Substitutions in a nanobody against a Cytophagales response regulatory domain

The nanobody covered a surface of helices, a short strand and adjoining loops on its target, a response regulatory domain-containing protein from Cytophagales. All structures and binding outcomes here were computed, and none had experimental support.

Target sequence: MADTKTILIAEDSSVILNLTKKILELQNYKIVTAKNGREVLNQVEKQKIDAILMDLNIPIKNGMDCTREIRNHENKEIAGVPIIAVTGNANNYTMEEFKEAGINAYLPKPLDFDMLVQTVKQYVS

Starting nanobody: QVQLVESGGGLVQAGGSLRLSCTASGRTNSLVIFAWFRQAPGKERDRVSAITGMFSPKWYHDSVKGRFTISRDNAKNTVYLQMNSLKPEDTAVYYCAALESDDTVIRPKYDYWGQGTQVTVSS

The predicted pose of the binder on its target:
Amino acid sequence: MADTKTILIAEDSSVILNLTKKILELQNYKIVTAKNGREVLNQVEKQKIDAILMDLNIPIKNGMDCTREIRNHENKEIAGVPIIAVTGNANNYTMEEFKEAGINAYLPKPLDFDMLVQTVKQYVS
Amino acid sequence: QVQLVESGGGLVQAGGSLRLSCTASGRTNSLVIFAWFRQAPGKERDRVSAITGMFSPKWYHDSVKGRFTISRDNAKNTVYLQMNSLKPEDTAVYYCAALESDDTVIRPKYDYWGQGTQVTVSS
């Protein structure tokens, strides 16, 4: 019996969020969604999240700040959750900035779904 | 505004190796994925491998996993495809392609393409 892995998708565009959800559901993941940074933080408290697709440009609390807050969480399972950054503005970030925040991997927009599937599988194994 | 130039193609015997290079010039700072495609005579153009501009991940088509390795040298704006254990079925024109960052587009479409380099694997 294989454990179903739960992926949190943090994305404020309903079109991108729904498409990403459908692609990952075809891979037999359970999908949890968030449209802003507060919802991300609520979801990681509510249930075990095996990986986060974190759009860095979400409202209320942006994805970089959410990542930093998660990494400072007292629960080590929450603090250590794999976080895959998603951004349409790759030029705004350096590798050093991603590493300092605690980002594990990066996928640019527009999302390449083959790379998305392969990357998520790598981190939830 | 972006030019991609491939090199390193040629004729090689089965079991041999080749290393392809793709150098990007122009306004390259918005390029976020590089990919290698190949097209054999009478076949559709297929993606062989892809790499992001900042981190792994990398992507490989199942037909080349374990034999081909994609890599990037950011200082040189160059992407490489190391092709080992080559087979006659790998014979194709290989194209470098690059995708520009765009947060308004849902599905990727490669924006820039090289002219292609021929790889021929003889038995």

Numbering ran sequentially along each chain rather than by an antibody scheme. Each nanobody mutant was built on and compared with the incumbent, the best design so far.

1. Glutamine in place of Trp59, in CDR2, was predicted to diminish binding. Both side chains lay against Asp114, Met115 and Gln118 on a target helix. With the partners unchanged, the broad indole ring probably covered them better than a smaller, polar amide could.

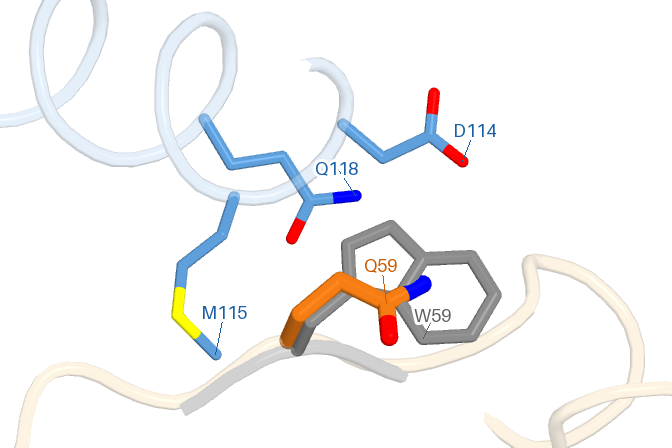
Glutamine (orange) in place of Trp59 (gray), with target Asp114, Met115 and Gln118 (blue). Here and below, any dashes link polar atoms that lie close in one sampled model; the text counts only contacts that most of the models share.

2. With leucine in place of Tyr110, in CDR3, the mutant was expected to be a weaker binder. Tyrosine had only grazed target Asp112, and leucine found no lasting partner, although binder Thr52 gained contact with target Pro108. These contacts did not explain the loss.

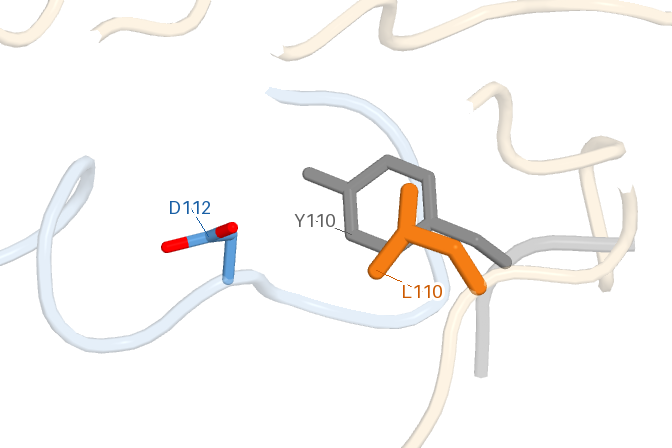
Leucine in place of Tyr110, with target Asp112.

3. Threonine in place of Pro57, in CDR2, was predicted to stabilize the complex and was carried forward. Proline had rested on target Leu107 and Thr119. Threonine kept the latter contact and hydrogen-bonded to the backbone of target Tyr106, while binder Phe55 reached target Asn104. Either the new bond or release from proline's rigid ring could have helped.

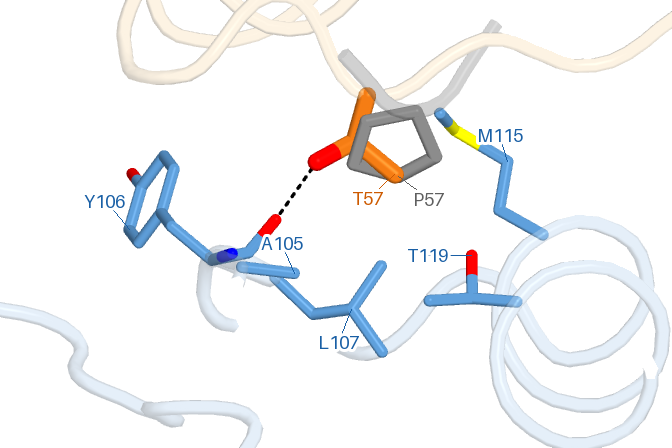
Threonine in place of Pro57, with target Tyr106, Leu107 and Thr119.

4. Phenylalanine in place of Met54, in CDR2, left predicted binding about the same, so the incumbent stayed. The ring kept methionine's contacts with target Thr94, Met95, Phe98 and Tyr106 and added Tyr93, while binder Thr52 lost target Met115. This largely hydrophobic patch apparently accepted either side chain.

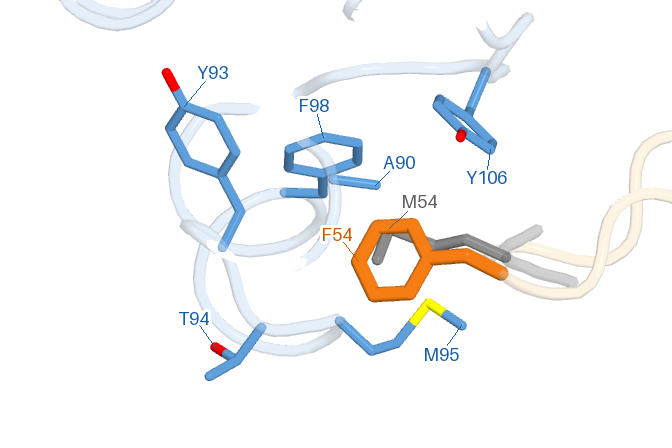
Phenylalanine in place of Met54, with target Tyr93, Thr94, Met95, Phe98 and Tyr106.

5. Valine in place of Thr57 made little difference to predicted binding and was not kept. The hydrogen bond to target Tyr106 vanished, leaving only glancing contacts, while binder Lys58 gained a backbone hydrogen bond to target Gln118. Threonine's bond therefore seemed replaceable, and its earlier benefit may have come from exchanging proline for a small, branched residue.

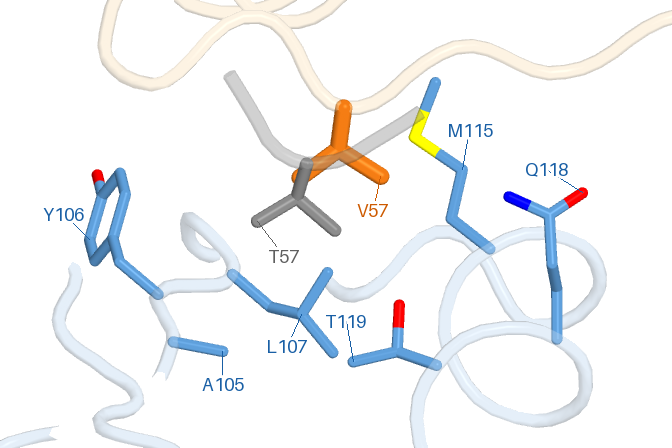
Valine in place of Thr57, with target Tyr106, Met115, Gln118 and Thr119.

6. Isoleucine in place of Thr52, leucine in place of Trp59 and glutamine in place of Ser101 were together predicted to destabilize the complex severely. In CDR2, Ile52 added target Leu107, but Leu59 lost target Asp114, and Thr57 lost its hydrogen bond and its contact with target Thr119. In CDR3, a hydrogen bond to the target backbone moved from Gly88 to Ala90. Removing tryptophan plausibly contributed, as in the first mutant, but no substitution was isolated.

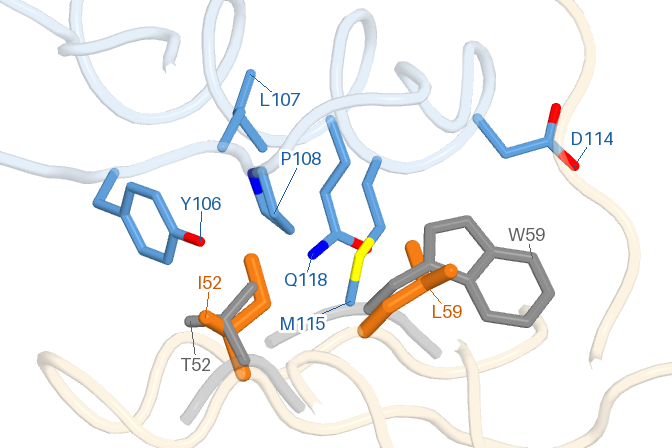
Isoleucine in place of Thr52 and leucine in place of Trp59, with target Leu107, Asp114, Met115 and Gln118.

7. Predicted stability was essentially unchanged with phenylalanine in place of Met54, tryptophan in place of Leu99 and threonine in place of Arg107. Phe54 again added target Tyr93. In CDR3, Trp99 met target Pro108, Lys109 and Pro110 where leucine had lacked a steady partner, and Thr107, like arginine, merely brushed target Pro110. The extra contacts did not displace the incumbent.

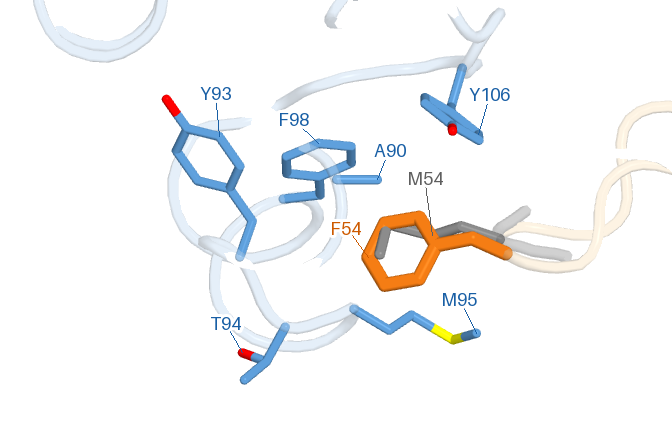
Phenylalanine in place of Met54, with target Tyr93, Met95, Phe98 and Tyr106.

8. Methionine in place of Ile33, tyrosine in place of Thr57 and isoleucine in place of Val105 were jointly predicted to diminish binding. Met33, in CDR1, traded target Pro108 for Asp112, while Ile105, in CDR3, stayed on target Pro110. Tyr57 lay against target Ala105, giving up Tyr106 and Thr119. Its ring may have been too bulky there, though the substitutions' effects could not be separated.

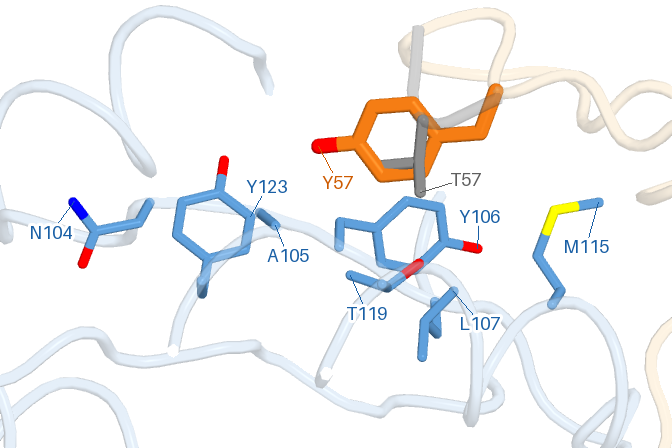
Tyrosine in place of Thr57, with target Ala105, Tyr106 and Thr119.

9. With serine in place of Asp102, in CDR3, the mutant was expected to bind about as well as the incumbent, which stayed. A backbone-to-backbone hydrogen bond with target Lys109 gave way to packing against target Pro110, and binder Ser101 lost its bond to target Gly88. The negative charge appeared dispensable.

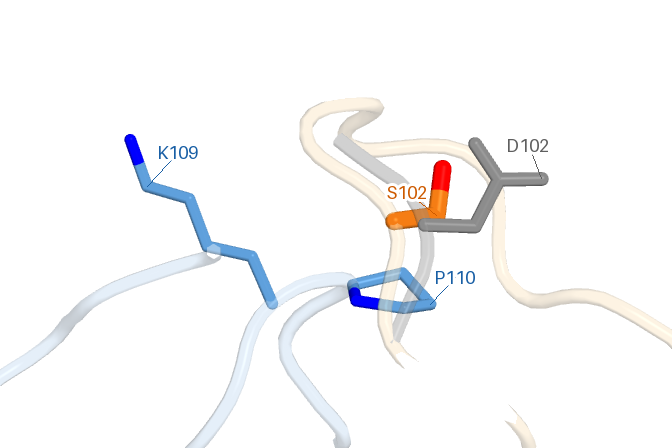
Serine in place of Asp102, with target Lys109 and Pro110.

10. Phenylalanine in place of Met54, aspartate in place of Ser56 and valine in place of the binder's Pro108 were predicted to boost binding, giving a new incumbent. Phe54 kept methionine's partners, and CDR2 position 56 still had none. In CDR3, Val108 gave up proline's contacts with target Pro110, Leu111 and Asp112, while binder Val105, Ile106 and Arg107 settled against target Ile16, Phe113 and Pro110, respectively. Since Phe54 alone had been neutral, a rearranged CDR3 was a plausible cause, but no single substitution could be credited.

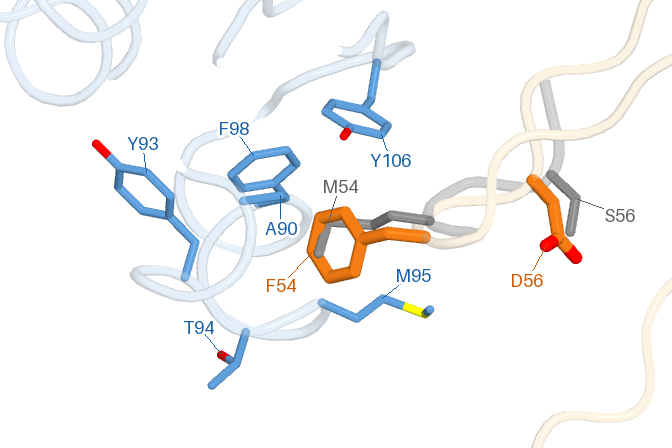
Phenylalanine in place of Met54 and aspartate in place of Ser56, with target Thr94, Met95, Phe98 and Tyr106.

11. Serine in place of Val105 was predicted to leave stability much as it was, and valine remained. Serine lost the hydrophobic contact with target Ile16 and only skimmed target Pro110. New contacts from binder Val108 to target Pro110 and Asp112 may have compensated.

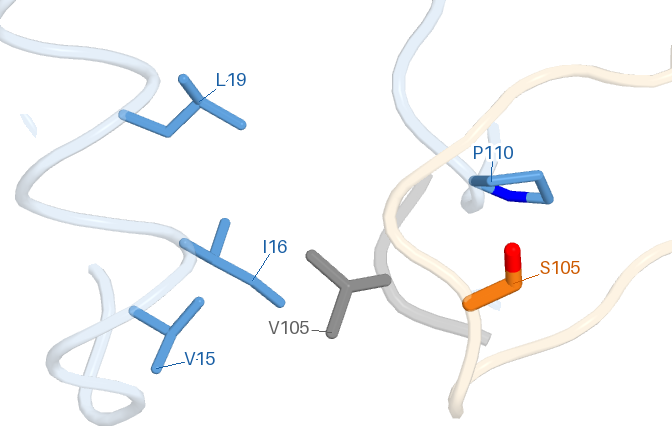
Serine in place of Val105, with target Ile16 and Pro110.

12. Tyrosine in place of Phe54 was predicted to destabilize the complex. It hydrogen-bonded to the backbone of target Tyr93, Thr94 and Met95, but no longer packed against Met95 or Phe98. Accommodating a hydroxyl in this nonpolar patch probably cost more than the bonds repaid.

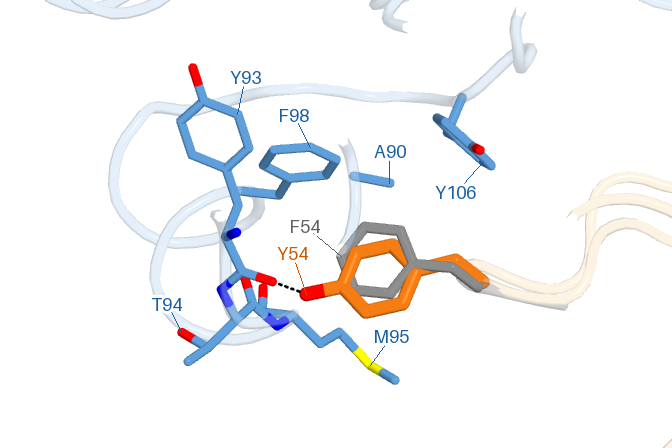
Tyrosine in place of Phe54, with target Tyr93, Thr94, Met95 and Phe98.

13. Alanine in place of Ser101, proline in place of Asp103 and threonine in place of Arg107, all in CDR3, had no clear effect on predicted binding and were not kept. Ala101 remained peripheral, Pro103 met target Gly88, and Thr107 eased away from target Pro110. Binder Asp102 regained its backbone bond with target Lys109, but contacts with target Ile16 and Phe113 disappeared, so gains and losses seemingly cancelled.

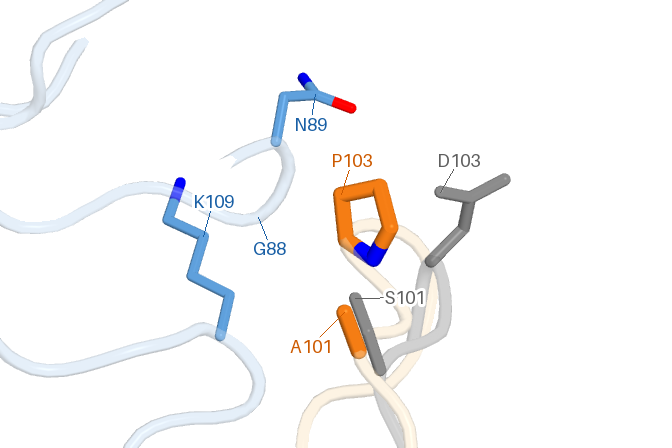
Alanine in place of Ser101 and proline in place of Asp103, with target Gly88, Asn89 and Lys109.

14. The mutant with serine in place of Ile106, in CDR3, was expected to be a stronger binder and became the incumbent. Serine kept target Phe113 and added Leu111. Binder Arg107 formed a backbone-to-backbone hydrogen bond with that leucine, and binder Leu99 and Asp102 closed onto target Pro110. The smaller side chain probably let the loop approach more closely.

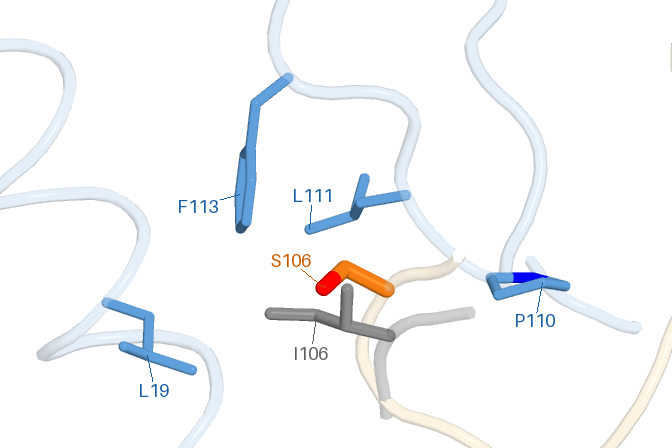
Serine in place of Ile106, with target Pro110, Leu111 and Phe113.

15. Asparagine in place of Tyr110 was predicted to diminish binding. The faint contact with target Asp112 went, and binder Leu99 and Asp102 lost target Pro110. As leucine had also fared poorly here, tyrosine may have supported the shape of CDR3.

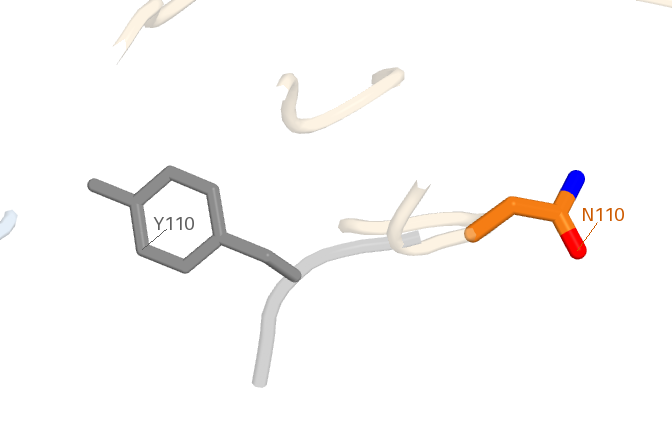
Asparagine in place of Tyr110, with the old binder overlaid on the new pose and no target residue near enough to draw.

16. With glycine in place of Asp102, the mutant was expected to be a much weaker binder. Packing against target Pro110 faded, and binder Val105 lost both target Ile16 and its backbone bond with target Leu111. Serine had been tolerated here in an earlier incumbent, so added flexibility or the missing side chain seemed a likelier cause than lost charge.

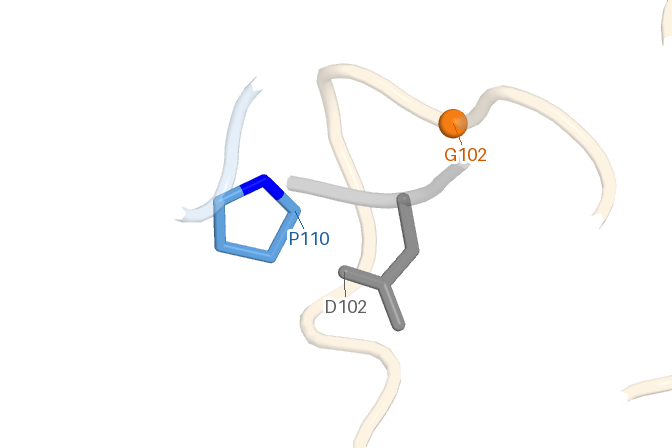
Glycine in place of Asp102, with target Pro110.

The best design was mutant 14, which was expected to be a far stronger binder than the starting nanobody. It carried the new residues Phe54, Asp56, Thr57, Ser106 and Val108.

Final nanobody: QVQLVESGGGLVQAGGSLRLSCTASGRTNSLVIFAWFRQAPGKERDRVSAITGFFDTKWYHDSVKGRFTISRDNAKNTVYLQMNSLKPEDTAVYYCAALESDDTVSRVKYDYWGQGTQVTVSS

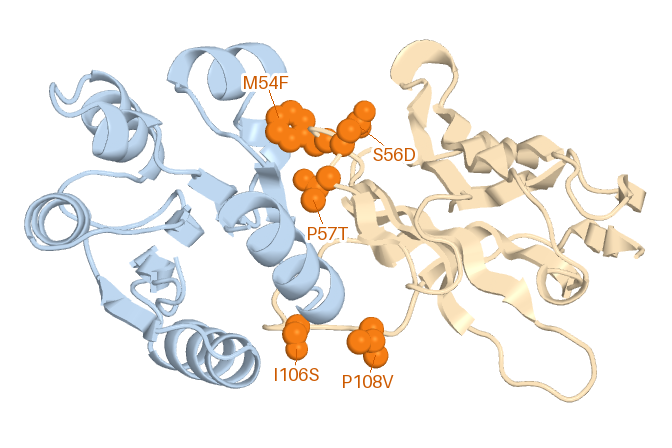
The whole final complex, with the target pale blue, the binder pale orange and side chains that differ from the start as orange spheres.

In CDR2, the predictions favored phenylalanine or methionine at position 54, beside Phe55, against target Met95 and Phe98. They also favored a small, branched residue at 57 and tryptophan at 59 over the target helix. Binder Val32 and Ile33 covered target Pro108, and framework Arg47 formed salt bridges with target Asp114 and Asp112, though none of these was tested alone.

In CDR3, the predictions favored a loop lying against target Pro110 and pairing its backbone with target Leu111, with a small serine at binder position 106 and the binder's Tyr110 retained. The choices they disfavored were tyrosine at 54, glycine at 102, and smaller, nonaromatic residues at 59 or 110.